Substitutions in an antibody Fv against a DUF1858 protein

The target was a DUF1858 domain-containing protein from a Nitrospirota bacterium, whose residues appear without a prefix: MLKKMKKEDINPDTKISALLQEHPELMDFFLSLGLCGCEYGHDPSLGWPLWRAAKEKNLQVKELIEEIKKRLP

The starting Fv, numbered sequentially along its heavy (H:) and light (L:) chains, was: VH: EVQLQQSGAEIVRSGASVKLSCAASGFPVILAYIHWVKQRPEQGLEWIGWISSLLGQSAYAPKFQGKATMTADTSSNTAYLQLSRLTSEDTAVYFCNGVEYDEDDTQSDYWGQGTTLTVSS VL: DVLMTQTPLSLPVSLGDQASISCRSSQSLAGSKYGLPLEWYLQKPGQSPKLLIYKISERYSGVPDRFSGSGSGTDFTLKISRVEAEDLGVYYCFQVAHFPLTFGGGTKLEIK

Backbone model:
Amino acid sequence: MLKKMKKEDINPDTKISALLQEHPELMDFFLSLGLCGCEYGHDPSLGWPLWRAAKEKNLQVKELIEEIKKRLP
Amino acid sequence: EVQLQQSGAEIVRSGASVKLSCAASGFPVILAYIHWVKQRPEQGLEWIGWISSLLGQSAYAPKFQGKATMTADTSSNTAYLQLSRLTSEDTAVYFCNGVEYDEDDTQSDYWGQGTTLTVSS
Amino acid sequence: DVLMTQTPLSLPVSLGDQASISCRSSQSLAGSKYGLPLEWYLQKPGQSPKLLIYKISERYSGVPDRFSGSGSGTDFTLKISRVEAEDLGVYYCFQVAHFPLTFGGGTKLEIK
Repeated sequence: MLKKMKKEDINPDTKISALLQEHPELMDFFLSLGLCGCEYGHDPSLGWPLWRAAKEKNLQVKELIEEIKKRLP
Repeated sequence: EVQLQQSGAEIVRSGASVKLSCAASGFPVILAYIHWVKQRPEQGLEWIGWISSLLGQSAYAPKFQGKATMTADTSSNTAYLQLSRLTSEDTAVYFCNGVEYDEDDTQSDYWGQGTTLTVSS
Repeated sequence: DVLMTQTPLSLPVSLGDQASISCRSSQSLAGSKYGLPLEWYLQKPGQSPKLLIYKISERYSGVPDRFSGSGSGTDFTLKISRVEAEDLGVYYCFQVAHFPLTFGGGTKLEIK
């Protein structure tokens, strides 16, 4: 089943992996932040919610979510 | 009840190719890094490479470039390792290994039971 | 490639002994993008490897507390405080700091 994740459903607890499953076009954005770009097959950031990603990159999670939304139709 | 079930033993002639499978149950293969590991008889472990279907990325140890090809099929929840131009050096057990992380960077680590490949002349 | 050198190659013990296995890397593993990039595996005869320790010192789920990992830089140690029969087999260290990923050569833990 599952309902496709909508732009408005994105929140601080949304995982990067869930976003990439629904919106693979976000890959380059996450790579630009130094996330998910693993040549070793051991990048734990795929399991991170957006609040953790924001914290690790010294961003506000609200700003991160707005940047994600700008890149979605 | 997470499992990685690998395909059965293979006996294949030198010079041929073979495709080994690693079927996941209890987790979606798209969410994991799938690593492949080789172990020759009475020898240690060699890392072949990894694949992530979510990221659309893979990487191979230089020794296996041109020898190994990893793929994954998310609809059947199965990863594959193809080995080409087989020689006696390819006679080994091949393991698949699934790696996932939670939000606390805790690793979940799953191993298939291994597939024995014997290359005959 | 980073060479992972394990010592000893074979470690005969009596049950109940403490065991200590060393893993040395040819390049420092410090400063890895992924934090603490050293793992330990146990492989029993006829079985797949099983993860014991990740992040140098974190026990994997279900691993008894008699197993401990330590180390930094180029020198890493796995200790078993009281060896039990189920601990016998071959131990491998595995580094995930440098491409390509590499295993140590293995240490066989066996009965005297």

Every structure and effect described here was computed, and none has been confirmed by experiment.

With H:L55→V, L:Y34→I and L:A97→G, the Fv was predicted to bind worse than the starting sequence, which remained the parent. In CDR-L1, L:Y34 had rested against Y40, D43 and P44, whereas isoleucine reached only Y40, so losing the broad ring may have mattered. H:V55 kept the contacts with M27 and L46, and L:G97, like the alanine, only grazed Y40.

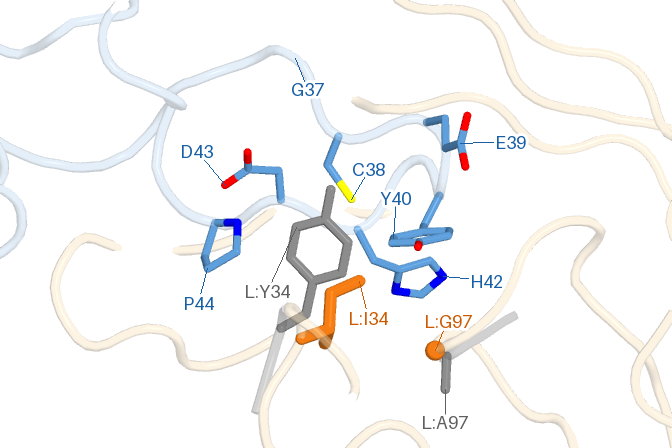
L:Y34→I and L:A97→G near target Y40, D43 and P44, with old side chains in gray, new ones in orange and target residues in blue. These views use one predicted model apiece and draw its polar contacts as dashes; the text follows the consensus of the predictions, so the two can differ.

Scoring placed H:I30→R with L:V96→I below the parent sequence, and neither was kept. In CDR-H1, H:I30 had packed against Q21 on a target helix, but the long, charged arginine hardly met it. L:I96 in CDR-L3 touched H42 as valine had, leaving the weakened Q21 contact as a possible cause.

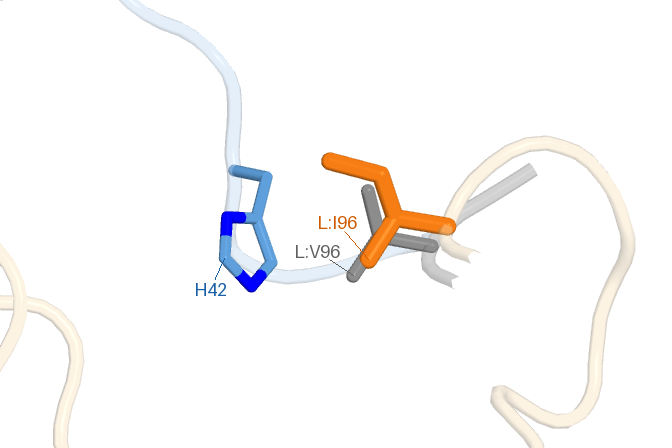
L:V96→I beside target H42.

For H:H35→F, H:L55→T and L:F99→V, the computed call was worse. Phenylalanine at H:35 touched G41 and H42 but could not replace the histidine's hydrogen bond to the G41 backbone. H:T55 still met M27 and L46, and L:V99 still met Y40, though both offered less nonpolar surface. Any of these changes could have contributed.

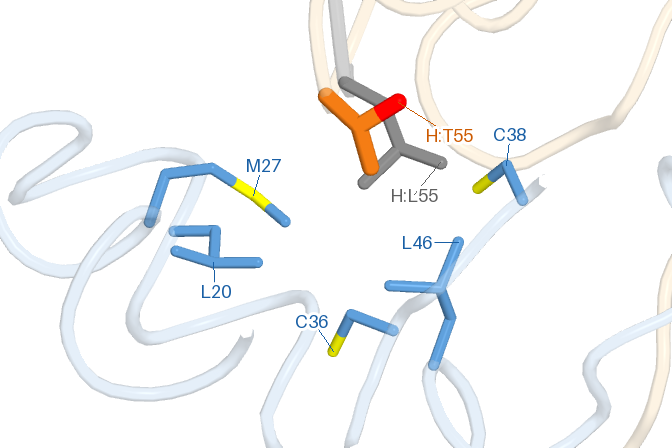
H:L55→T with target L20, M27, C36, C38 and L46.

Assessed together, H:A59→G and L:F99→Y were predicted to perform about like the parent sequence, which stayed in place. H:59 in CDR-H2 had no lasting target contact in either form. Adding a hydroxyl at L:99 shifted the ring's packing from Y40 to E39, suggesting some room for movement along this target loop.

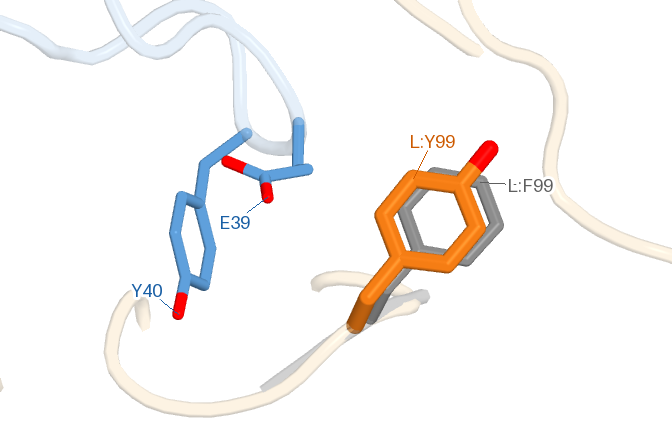
L:F99→Y beside target E39 and Y40.

When H:P28→E and L:V96→I were made, the Fv was predicted to bind better, and this design became the parent sequence. H:28 made no stable contact before or after. L:I96 again lay against H42, with one more carbon than valine, and H:L55 gained packing on C38. Since L:V96→I had also appeared in a poorer design, its effect could not be separated from that of the accompanying substitution.

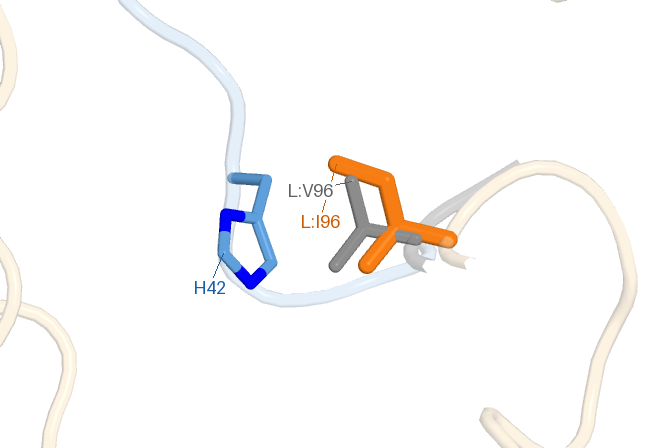
L:V96→I next to target H42.

The design with H:Y101→E, L:E39→S and L:L101→I scored far below the parent sequence. In CDR-H3, H:Y101 had hydrogen-bonded to the side chain and backbone of H42 and covered H42, D43 and P44. Glutamate lost the backbone bond and the D43 contact, and its charge probably suited that acidic neighborhood poorly. L:S39 gave up a faint touch on H42, while L:I101 stayed on Y40. H:Y33 also lost its bond to the D43 backbone.

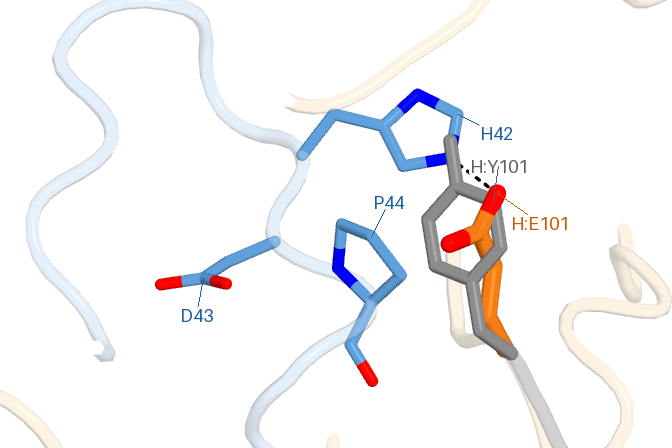
H:Y101→E with target H42, D43 and P44.

The computed call on H:Q57→R with L:S32→A was better, and both were carried forward. In CDR-H2, glutamine had brushed C36 and C38, and arginine only brushed target L31. L:32 had no consistent contact in either form. L:Y34 picked up C38 as H:Y33 and H:W50 let go of it, and H:Y33 lost its D43 backbone bond. These shifts did not explain the gain.

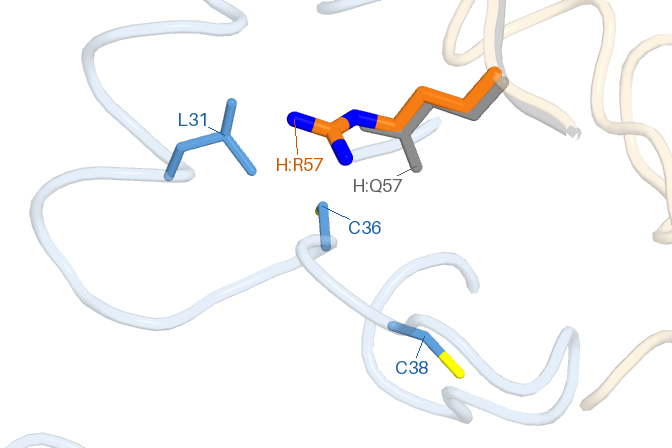
H:Q57→R with target L31, C36 and C38.

On assessment, H:Q107→M, L:K33→S and L:Y60→H were predicted to outperform the parent sequence, and all three joined it. In CDR-H3, methionine packed against H42, which glutamine had scarcely reached; a flexible, nonpolar side chain can fit closely against a histidine ring. L:S33 lightly touched Y40, where lysine had made no stable contact, and L:60 stayed out of contact. L:Y34 gained hydrogen bonds to D43 and S45, perhaps helped by its smaller neighbor.

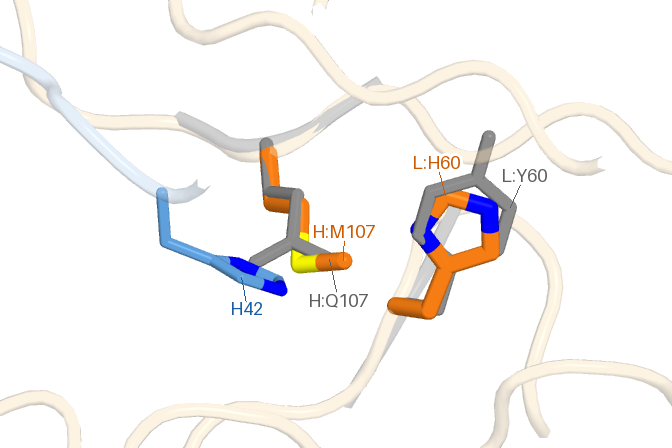
H:Q107→M and L:Y60→H, shown with target H42.

With H:Y101→D and L:Y34→Q in place, binding was predicted to be far worse. Aspartate still bonded to H42 and added a bond to the D43 backbone, but it set one acid beside another. L:Q34 touched only Y40, abandoning the tyrosine's bonds to D43 and S45 and its packing from D43 to W48. Small polar groups appeared to be poor replacements for this pair of rings.

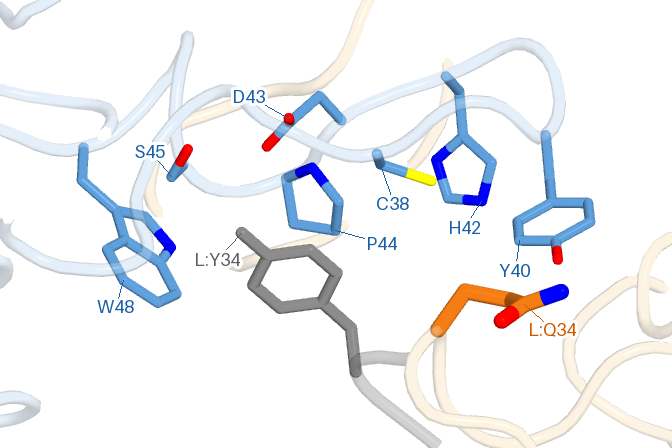
L:Y34→Q with target Y40, D43, P44, S45 and W48.

Scoring put H:I30→T, H:L31→S and the reversion L:S33→K far below the parent sequence. H:T30 traded packing on Q21 for a hydrogen bond, and H:S31 lost the leucine's light touch on S17 and Q21. L:K33 made no lasting contact, and L:Y34 lost its bonds to D43 and S45. That fitted the idea that serine at L:33 helped position the tyrosine, although the CDR-H1 substitutions may also have been costly.

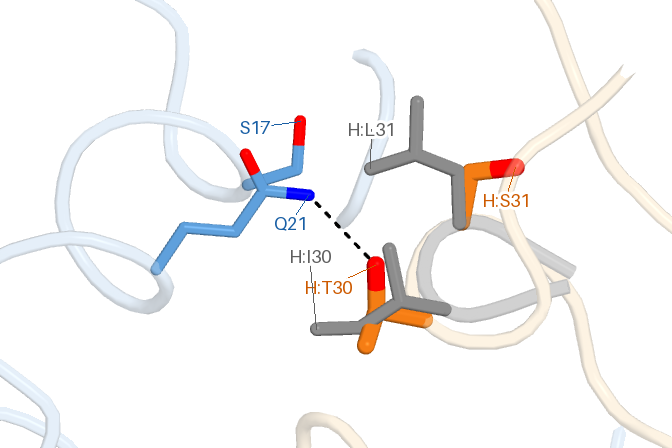
H:I30→T and H:L31→S near target S17 and Q21.

For H:W50→I with H:R57→W, the predicted verdict was far worse. In CDR-H2, H:W50 had spanned E39, Y40 and G41 and bonded to the E39 backbone. Isoleucine, with no ring or side-chain donor, kept only G41, and H:H35 lost its hold on that glycine. H:W57 packed on C38 and G41, more than arginine had managed, but apparently could not compensate.

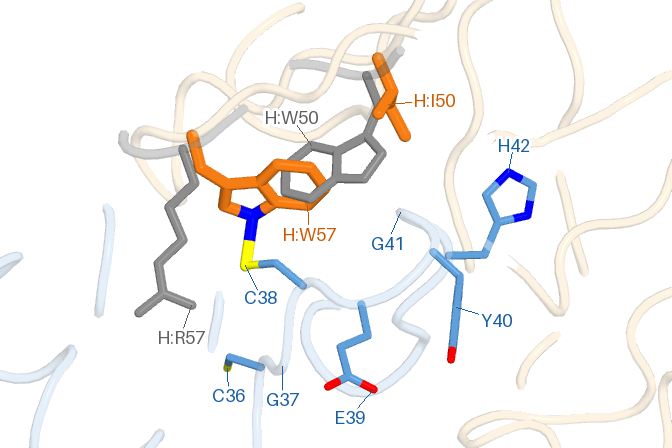
H:R57→W and H:W50→I along the target loop from C36 to H42.

Assessment predicted that H:V99→Y with L:S33→F would underperform the parent sequence. Tyrosine at H:99 in CDR-H3 met H42, as valine had. L:F33 made new contacts with C38, Y40 and D43, but L:Y34 lost its D43 packing and its bonds to D43 and S45. The added ring may have gained its place at its neighbor's expense.

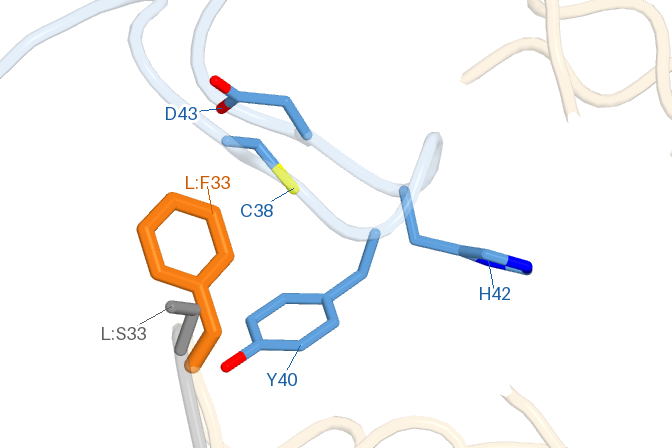
L:S33→F with target C38, Y40, H42 and D43.

If the reversions H:R57→Q and L:H60→Y were made, the Fv was expected to bind worse. H:57 remained at the fringe near C36, and neither residue at L:60 held a target contact, yet L:Y34 lost its bond and packing with S45. At least one of H:R57 and L:H60 therefore seemed useful, possibly indirectly.

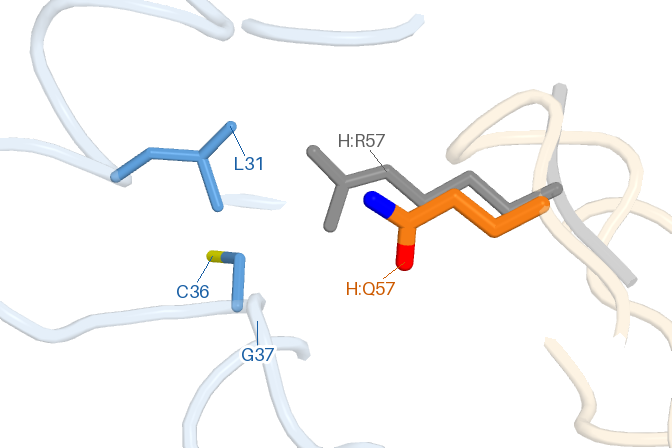
H:R57→Q with target L31, C36 and G37.

The combination of H:Y33→G, H:Y101→M and L:L36→V scored far below the parent sequence. Glycine removed the CDR-H1 ring that had covered G41, D43 and L46. H:M101 kept the packing on H42 and P44 without the hydrogen bond, and L:V36 touched H42 where leucine had touched P44. H:H35 and H:W50 also lost their bonds to the G41 and E39 backbone, suggesting that the target loop had shifted in its seat.

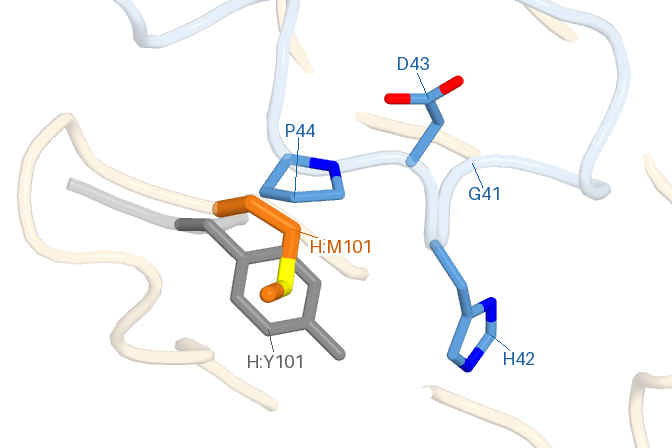
H:Y101→M with target G41, H42, D43 and P44.

The computed call on H:Y101→F, H:T106→Q and L:F99→Y was worse. H:F101 packed on H42, D43 and P44 but lacked the hydroxyl to bond with H42. H:106 stayed out of contact. L:Y99 bonded to the Y40 backbone, while H:W50 lost its bond to E39. The drop was milder than in the designs with a nonaromatic H:101, hinting that the ring itself had value.

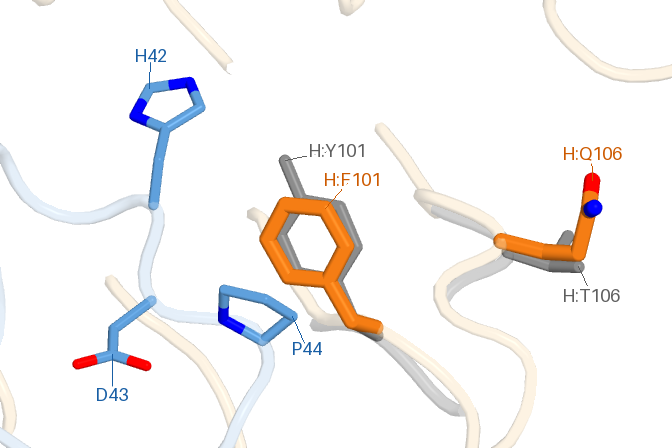
H:Y101→F and H:T106→Q, shown with target H42, D43 and P44.

When assessed, H:L54→I with L:F99→I was predicted to fall short of the parent sequence. H:I54 in CDR-H2 met the same helical patch of S17, L20, Q21 and L46, and L:I99 still met Y40, though L:Y34 lost its packing on S45. The contacts explained little; earlier branching at H:54 or the missing ring at L:99 may have loosened the fit.

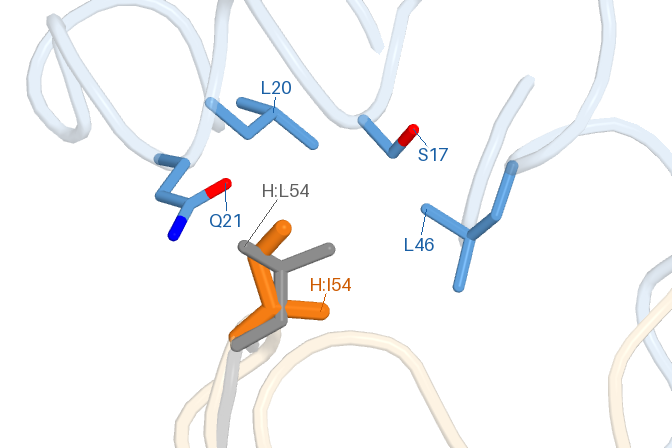
H:L54→I with target S17, L20, Q21 and L46.

With H:V99→L and L:L101→F, the Fv was expected to bind far worse. H:L99 stayed on H42, and L:F101 in CDR-L3 reached H42 as well as the leucine's partner, Y40. Meanwhile L:Y34 lost S45 and W48. Two larger side chains around one histidine may have crowded it and displaced the loop.

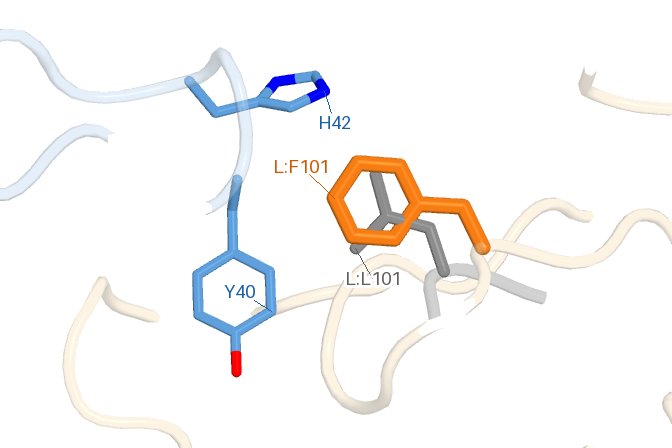
L:L101→F beside target Y40 and H42.

Scoring placed H:L55→D, H:Y101→K and L:F99→H far below the parent sequence. The complex could not be modelled reliably, so the new contacts were unknown. The replaced residues had packed on M27 and L46, on H42 and P44, and on Y40, respectively. Putting charged or polar groups on all three patches was plausibly too disruptive.

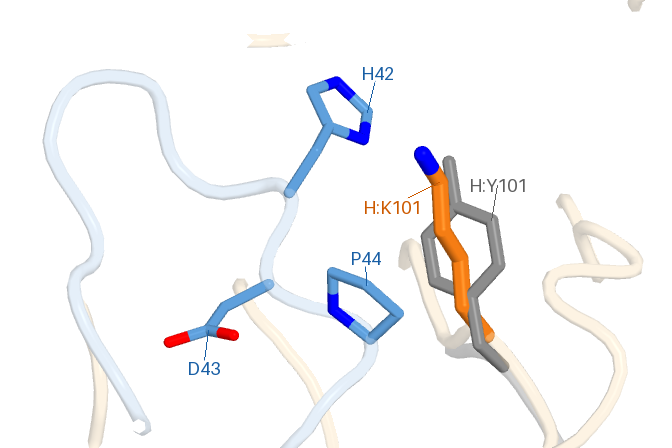
H:Y101→K with target H42, D43 and P44.

The best design overall carried H:P28→E, H:Q57→R, H:Q107→M, L:S32→A, L:K33→S, L:Y60→H and L:V96→I. It had a confidently modelled interface and was predicted to bind far better than the starting Fv.

Its sequence was: VH: EVQLQQSGAEIVRSGASVKLSCAASGFEVILAYIHWVKQRPEQGLEWIGWISSLLGRSAYAPKFQGKATMTADTSSNTAYLQLSRLTSEDTAVYFCNGVEYDEDDTMSDYWGQGTTLTVSS VL: DVLMTQTPLSLPVSLGDQASISCRSSQSLAGASYGLPLEWYLQKPGQSPKLLIYKISERHSGVPDRFSGSGSGTDFTLKISRVEAEDLGVYYCFQIAHFPLTFGGGTKLEIK

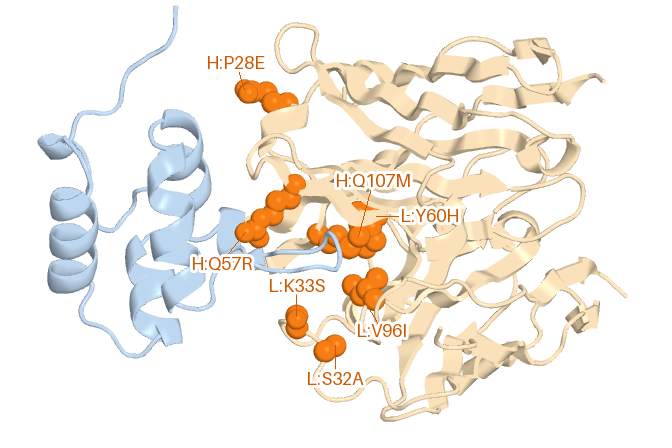
The final complex, with the target in pale blue, the Fv in pale orange and the side chains that differ from the start as orange spheres.

The predictions favored a binder that cradled the target from E39 to L46, although substitutions were always combined and individual roles remain inferences. Glycine leaves the backbone accessible around G41, which suited the hydrogen-bonding rings of H:H35 and H:W50, with H:Y33 packed alongside. H42 was best served by tyrosine at H:101 and a nonpolar surround of H:V99, H:M107 and L:I96. Tyrosine at L:34 supplied both packing and bonds to D43 and S45, with a small serine beside it. Y40 suited an aromatic ring at L:99 and leucine at L:101.

On the helices, the favored design kept aliphatic H:I30, H:L54 and H:L55 against Q21, L20, M27 and L46. Its acidic H:E103 and H:D105 formed salt bridges with K15 and R52, though neither was varied. At the fringe, H:R57 and L:H60 were better kept than reverted together. The predictions argued against stripping out the interface aromatics, placing a charge at H:101, enlarging H:V99 and L:L101 together, or adding contacts that cost L:Y34 its hold on D43 and S45.